Student: What surface of the target does this minibinder cover?

Tutor: It lies along two helices and their connecting loop in Mediator of RNA polymerase II transcription subunit 21, from Hypocreomycetidae. The surface mixes leucines and isoleucines with acidic side chains. All structures and binding effects here are computed, not measured.

Student: The target sequence is: MSFEGLQERLTALQETTSQLQELIDRLHNLTFQPGSVPLGGPDDDNVGTELSAEISQILREEEDELELLQEEVEDIRSGRPGSETEHTKTRLKDGLERLQQELKSLQGFAQLAAQL

The starting binder, our first reference, is: PSPEELEARRRRIIRNMHYAGILVELRMWRANRKIRRAAEREMAKASKKERKKIKKEAKKKLKEAFPELYEAFLERYLALLEALAEVEAELAA

Predicted complex (target, then binder):
Amino acid sequence: MSFEGLQERLTALQETTSQLQELIDRLHNLTFQPGSVPLGGPDDDNVGTELSAEISQILREEEDELELLQEEVEDIRSGRPGSETEHTKTRLKDGLERLQQELKSLQGFAQLAAQL
Amino acid sequence: PSPEELEARRRRIIRNMHYAGILVELRMWRANRKIRRAAEREMAKASKKERKKIKKEAKKKLKEAFPELYEAFLERYLALLEALAEVEAELAA
Repeated sequence: MSFEGLQERLTALQETTSQLQELIDRLHNLTFQPGSVPLGGPDDDNVGTELSAEISQILREEEDELELLQEEVEDIRSGRPGSETEHTKTRLKDGLERLQQELKSLQGFAQLAAQL
Repeated sequence: PSPEELEARRRRIIRNMHYAGILVELRMWRANRKIRRAAEREMAKASKKERKKIKKEAKKKLKEAFPELYEAFLERYLALLEALAEVEAELAA
């Protein structure tokens, strides 16, 4: 796959992660607002449980896609030190590592929200 | 049931209505992403003519998936609204 194709996939993954962040932020705000009632209860619909499970599954799928993209970037033949090819490969690796940290942070927020 | 119990039920129903909205947004987002990724993987191996067909099939899958997700959300949301009205009527009594 070309650098252009890999960059497009990285950009798409960044966009989808940002959208997921916005949705999880809304959940966090609803869960931790004053007067909020804990998830679950003897008579409750399982909407909160379904929501927590859906978020966990989505985050797993995003992590799997990121791992695939990381493997494809690593398969790119290294250029000479200082070359444009090596700069581009390094930039992709750095972007993927940053995105990995964002996904780990989202997993933490999702787990905390599910406990409420 | 006491007024305190009814008010707790009211708050739980309202919270579940908000959660139902977030859930359908996530499910639509997830469906869109799965369909798009599958299409992108197929197009990477495909000729120019095959790519056009793959895009057309992906668009069709999206048009079929979203109404089903929205209908399920509406059914749940309307049931929650009905439960809310019952609790509010009991609180007013």

What does Leu23Ala + Arg37Gln + Arg76Asn in the binder do?

Tutor: It ranks far worse. Binder Leu23 rests against target Glu50, Leu51 and Glu54, whereas alanine only grazes Leu51. The arginines' salt bridges to target Glu62 and Glu50 also vanish, so lost packing and lost charge pairing may both contribute.

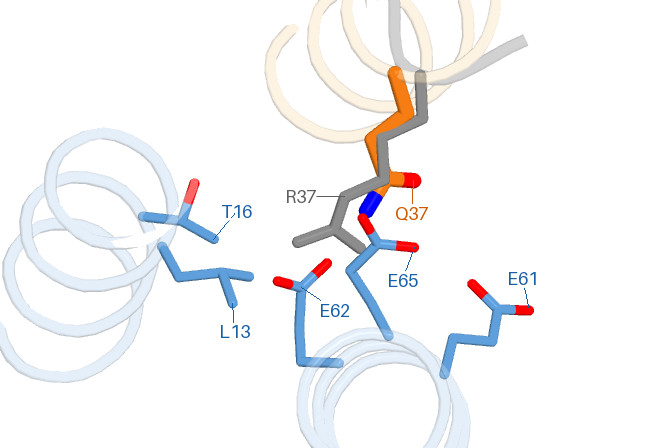
Arg37Gln near target Glu62 and Glu65, with the old side chain gray, the new one orange and target residues blue. Dashes in these pictures mark polar contacts in a single prediction; the text follows the consensus of the predictions, so the two can differ.

Student: And Leu23Trp + Arg37Ser?

Tutor: Predicted binding is reduced. Despite its size, tryptophan keeps only target Leu51 among leucine's partners, and serine has no lasting contact. Binder Arg27 also loses its bridge to target Glu50, perhaps disturbed by the bulky ring.

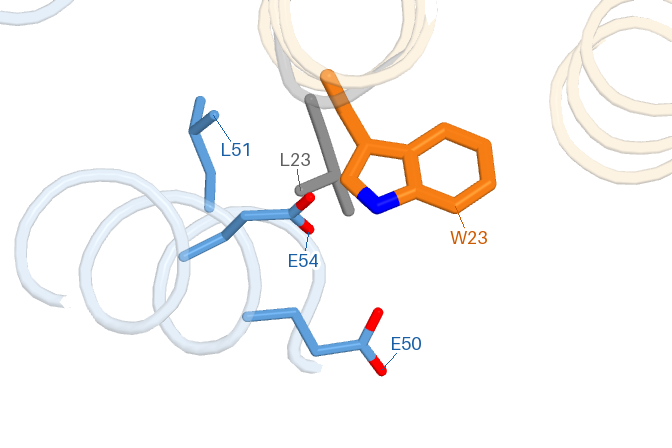
Leu23Trp beside target Glu50, Leu51 and Glu54.

Student: What about Glu25Lys + Arg30Ala + Arg37Leu?

Tutor: This is predicted to be deleterious. Lys25 puts a positive charge beside target Arg26, where glutamate forms a salt bridge. Ala30 still touches target Ile58 but gives up polar links to Glu54, Gln57 and Glu61, and Leu37 cannot pair with Glu62. Poorer charge matching is the likely cause.

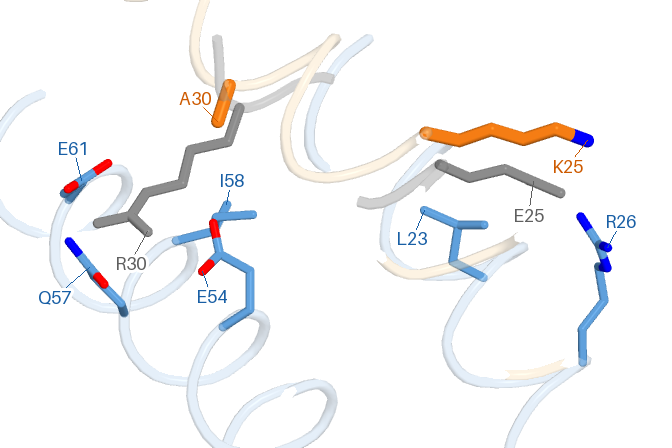
Arg30Ala and Glu25Lys with target Arg26, Glu54 and Glu61.

Student: How does Tyr19Lys + Ile22Val + Leu26Ala fare?

Tutor: Predicted binding is essentially unchanged, so the reference stays. Lys19 trades a cluster of target leucines and a hydrogen bond to Thr31 for Val47. Val22 loses target Arg26, and Ala26 withdraws from target Leu23, Ile55 and Ile58. The contacts don't explain why these losses are tolerated.

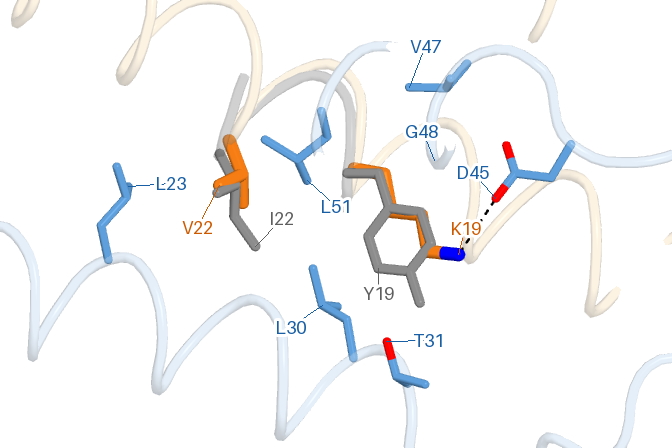
Tyr19Lys and Ile22Val with target Leu30, Thr31, Val47 and Leu51.

Student: And Arg11Phe + Arg15His?

Tutor: The pair is predicted to be neutral. Position 11 hardly reaches the target either way. His15 exchanges hydrogen bonds to the backbone of target Val37 and Pro38 for one to Ser36 and packing against Leu30, plausibly an even trade.

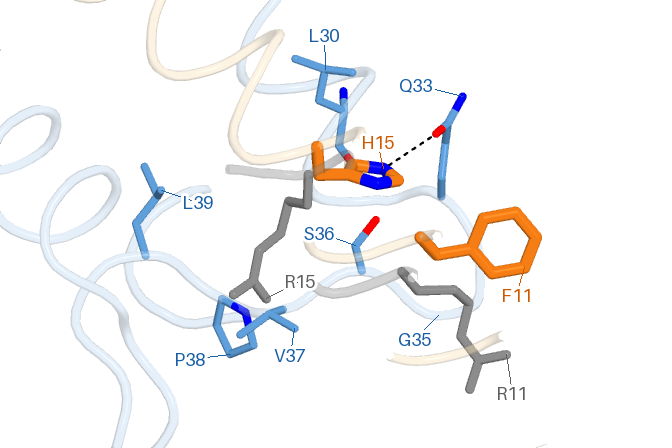
Arg15His and Arg11Phe near target Leu30, Ser36 and Val37.

Student: What happens with Ile22His + Lys34Ile?

Tutor: It ranks about the same. Like valine, His22 keeps target Leu51 and loses Arg26, suggesting some latitude here. Either residue at 34 merely brushes target Glu61.

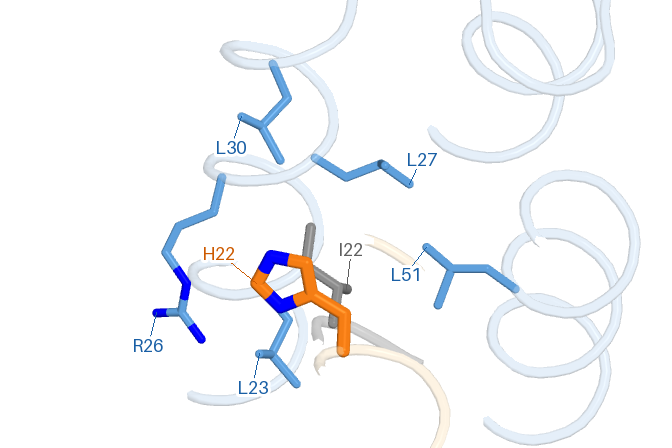
Ile22His beside target Arg26 and Leu51.

Student: And Arg30Asn + Arg33Gly + Arg76Tyr?

Tutor: These edits are predicted to destabilize the complex. They remove salt bridges to target Glu54, Glu61, Glu62 and Glu50, and binder Arg37 loses its bridge too. Tyr76 gains a hydrogen bond to target Asp45, apparently too little compensation.

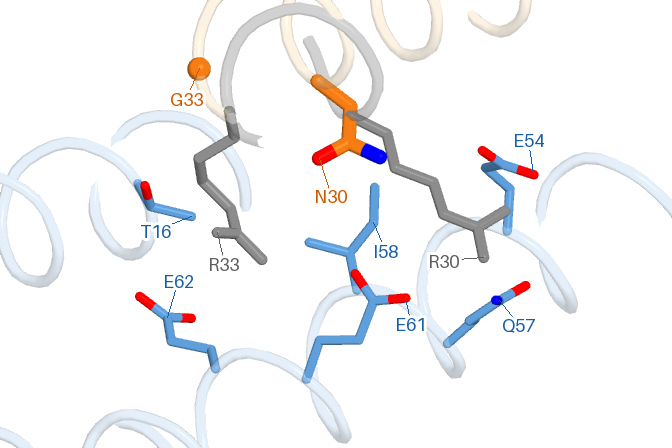
Arg30Asn and Arg33Gly facing target Glu54, Glu61 and Glu62.

Student: What of Arg33Tyr + Arg37Asn + Arg41Met?

Tutor: This trial is predicted to be neutral. Bridges to target Glu62 and Glu65 go, but Tyr33 settles against target Ala12, Leu13 and Thr16, and Met41 against target Arg9. New packing may offset the lost charge pairs.

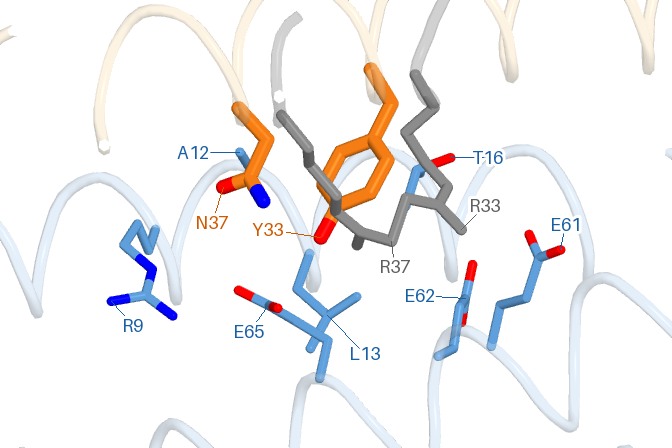
Arg33Tyr and Arg37Asn with target Ala12, Leu13, Thr16 and Glu62.

Student: How about Arg15Gln + Asn16Arg?

Tutor: Predicted binding is improved, and this becomes the reference. Gln15 keeps a hydrogen bond to target Val37's backbone and adds one to Ser36. Where Asn16 touches only target Val47, the longer arginine also bonds to the backbone of Leu39 and Asp43. Loops often expose carbonyl oxygens, which probably suits arginine's hydrogen-bond donors.

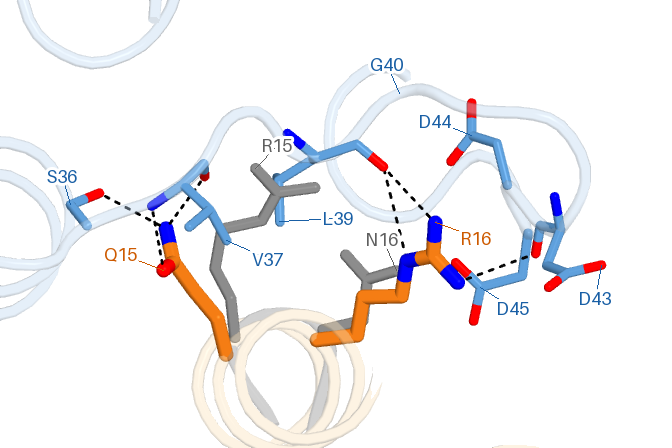
Arg15Gln and Asn16Arg along target Ser36, Val37, Leu39 and Asp43.

Student: From there, what does Arg16Asn + His18Leu do?

Tutor: It ranks worse. Asn16 bonds to the backbone of target Asp45 instead of Leu39 and Asp43, while Leu18 touches target Leu30 as histidine does. That points toward position 16, without isolating it.

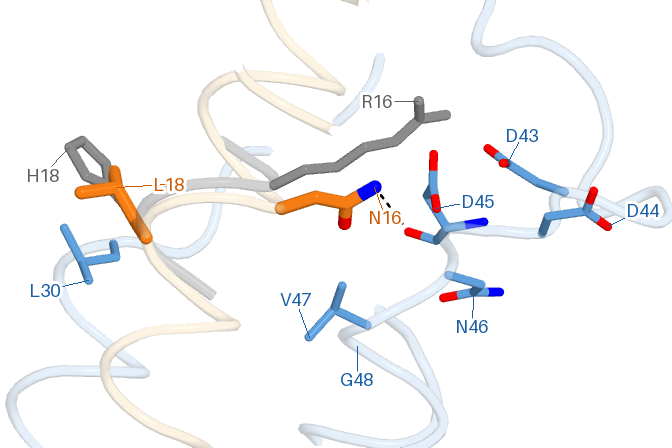
Arg16Asn and His18Leu with target Leu30, Asp43 and Asp45.

Student: And Glu25Asp + Arg27Ile?

Tutor: Together they are predicted to diminish binding. Asp25 preserves the bridge to target Arg26. Ile27 still touches target Glu54 but cannot form salt bridges with it or Glu50, the likelier cost.

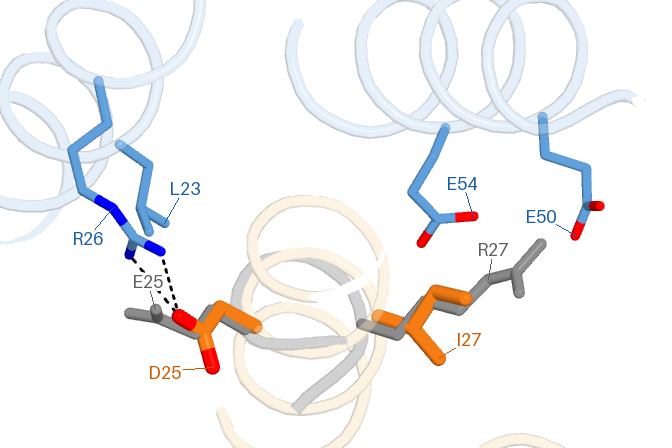
Glu25Asp and Arg27Ile with target Arg26, Glu50 and Glu54.

Student: What about Gln15Glu + Lys34Arg + Arg76Phe?

Tutor: Predicted binding is reduced. Arg34 keeps the bridge to target Glu61 that lysine makes in this reference. However, Glu15 loses the hydrogen bond to target Ser36, Phe76 loses bridges to target Asp45 and Glu50, and binder Arg16's backbone bonds disappear. A less positive binder may suit this acidic region poorly.

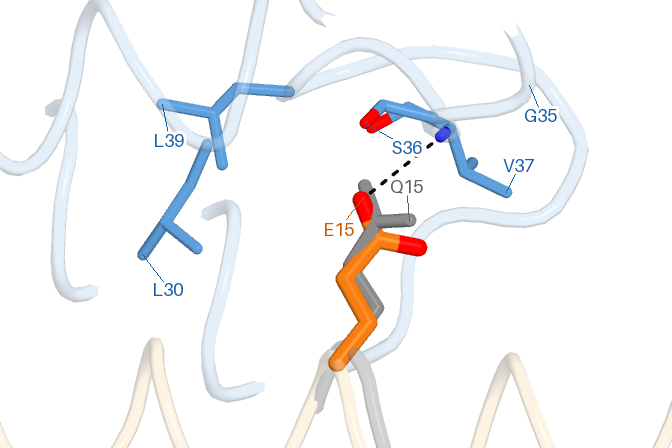
Gln15Glu beside target Ser36 and Val37.

Student: And Arg16Asn + Glu25Tyr + Glu57Lys?

Tutor: The combination is predicted to be deleterious. Asn16 retains only target Val47, and Tyr25 touches target Leu23 without bridging to Arg26. Binder position 57 makes no lasting contact before or after, so the other edits are more suspect.

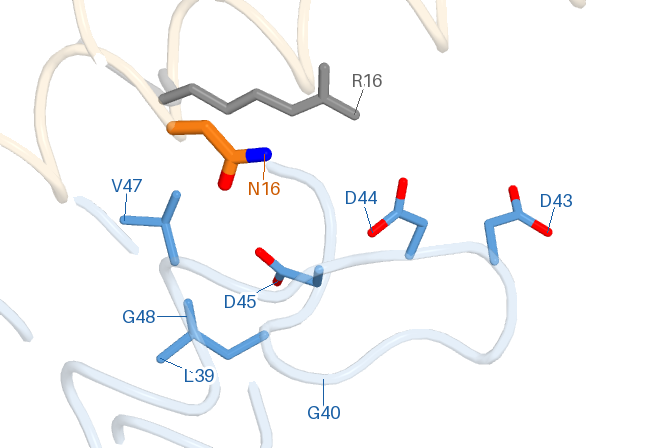
Arg16Asn near target Leu39, Asp43 and Val47.

Student: How does Arg16Lys + Arg30Gln compare?

Tutor: It ranks worse. Lys16 lies against target Asp45 and Val47 without arginine's backbone bonds. Gln30 offers target Glu61 a hydrogen bond in place of bridges to Glu54 and Glu61. Arginine's combination of charge and several donors may matter at either site.

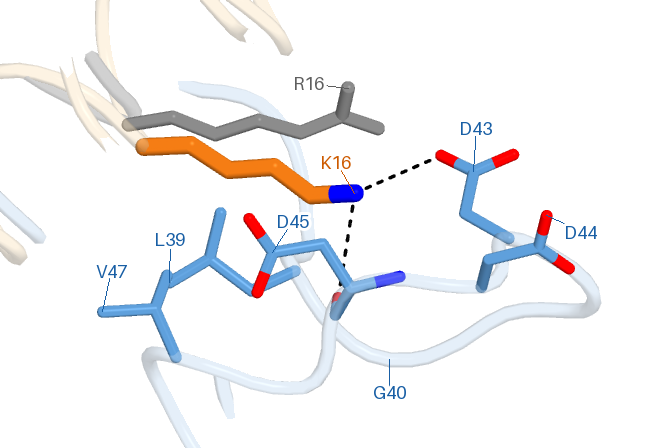
Arg16Lys near target Asp43, Asp45 and Val47.

Student: And Tyr19Val + Glu25Tyr?

Tutor: This is predicted to destabilize the complex. Val19 keeps target Leu39, Val47 and Leu51 but no longer reaches Leu27, Leu30, Thr31 or Leu116, and Tyr25 loses its hold on the target. Since an earlier trial tolerates losing Tyr19, the missing bridge to target Arg26 may weigh more.

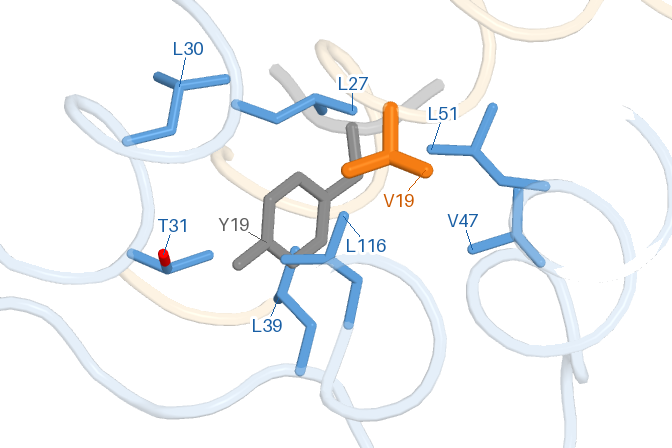
Tyr19Val among target Leu27, Leu30, Thr31 and Leu51.

Student: What does Glu25Phe + Leu26Phe + Arg27Gln do?

Tutor: It is predicted to diminish binding. Phe26 adds target Leu51 to leucine's contacts, but its neighbors surrender bridges to target Arg26, Glu50 and Glu54. The extra packing seems not to repay that loss.

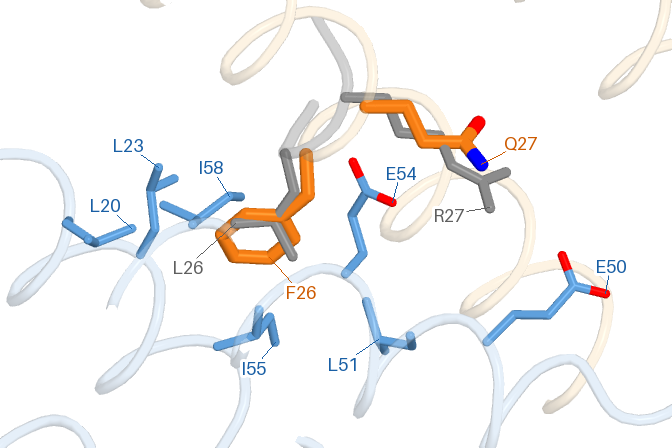
Leu26Phe and Arg27Gln with target Glu50, Leu51, Glu54 and Ile55.

Student: And Trp29Leu + Ala44Arg + Lys55Arg?

Tutor: These edits are predicted to boost binding, giving a new reference. Leu29 keeps tryptophan's packing with target Thr16, Gln19 and Leu20, but loses Ile58, Glu62 and the hydrogen bond to Gln19. Arg44 newly reaches target Met1, though near the like-charged Arg9, and position 55 stays off the interface. Binder Arg33 gains a hydrogen bond to target Thr16 and contact with Ala12. Perhaps the smaller leucine lets the helix settle, but no single edit can be credited.

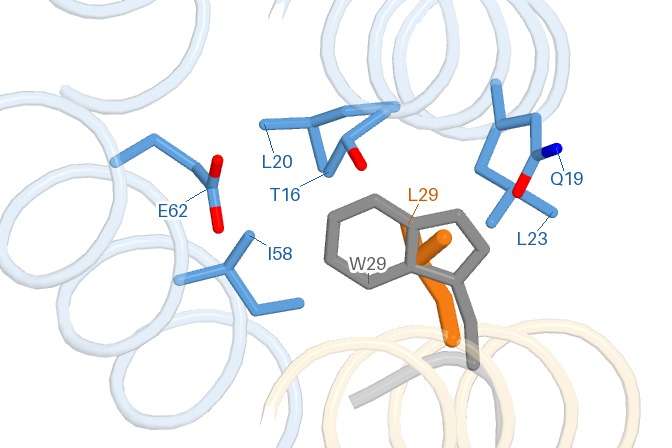
Trp29Leu beside target Thr16, Gln19 and Leu20.

Student: Which design is best overall?

Tutor: That one, carrying Arg15Gln + Asn16Arg + Trp29Leu + Ala44Arg + Lys55Arg. It ranks far better than the start, and its interface is predicted with confidence.

Its sequence is: PSPEELEARRRRIIQRMHYAGILVELRMLRANRKIRRAAEREMRKASKKERKKIRKEAKKKLKEAFPELYEAFLERYLALLEALAEVEAELAA

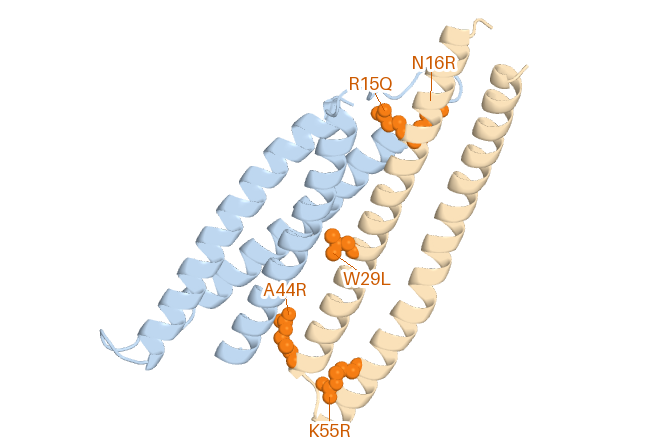
The final complex, with the target pale blue, the binder pale orange and side chains that differ from the start as orange spheres.

Student: So what does this target want from a binder?

Tutor: The predictions favor a helix with a hydrophobic stripe flanked by matching charges. Binder Tyr19, Ile22, Leu23, Leu26 and Leu29 form the stripe. Positions 19, 22 and 26 tolerate some change, while trials that shrink or enlarge Leu23 rank worse.

Alongside it, they favor an acidic residue at 25 facing target Arg26, and arginines at 27, 30 and 76 facing target Glu50, Glu54 and Glu61. For the target's loop, they favor Gln15 with Arg16 as hydrogen-bond donors. The binder's charges at 33, 37 and 41 appear exchangeable for packing.

Because the edits come in groups, these preferences are inferences. Still, the predictions argue against replacing binder Arg16, even with lysine, and against trading the central salt bridges for uncharged or repelling side chains.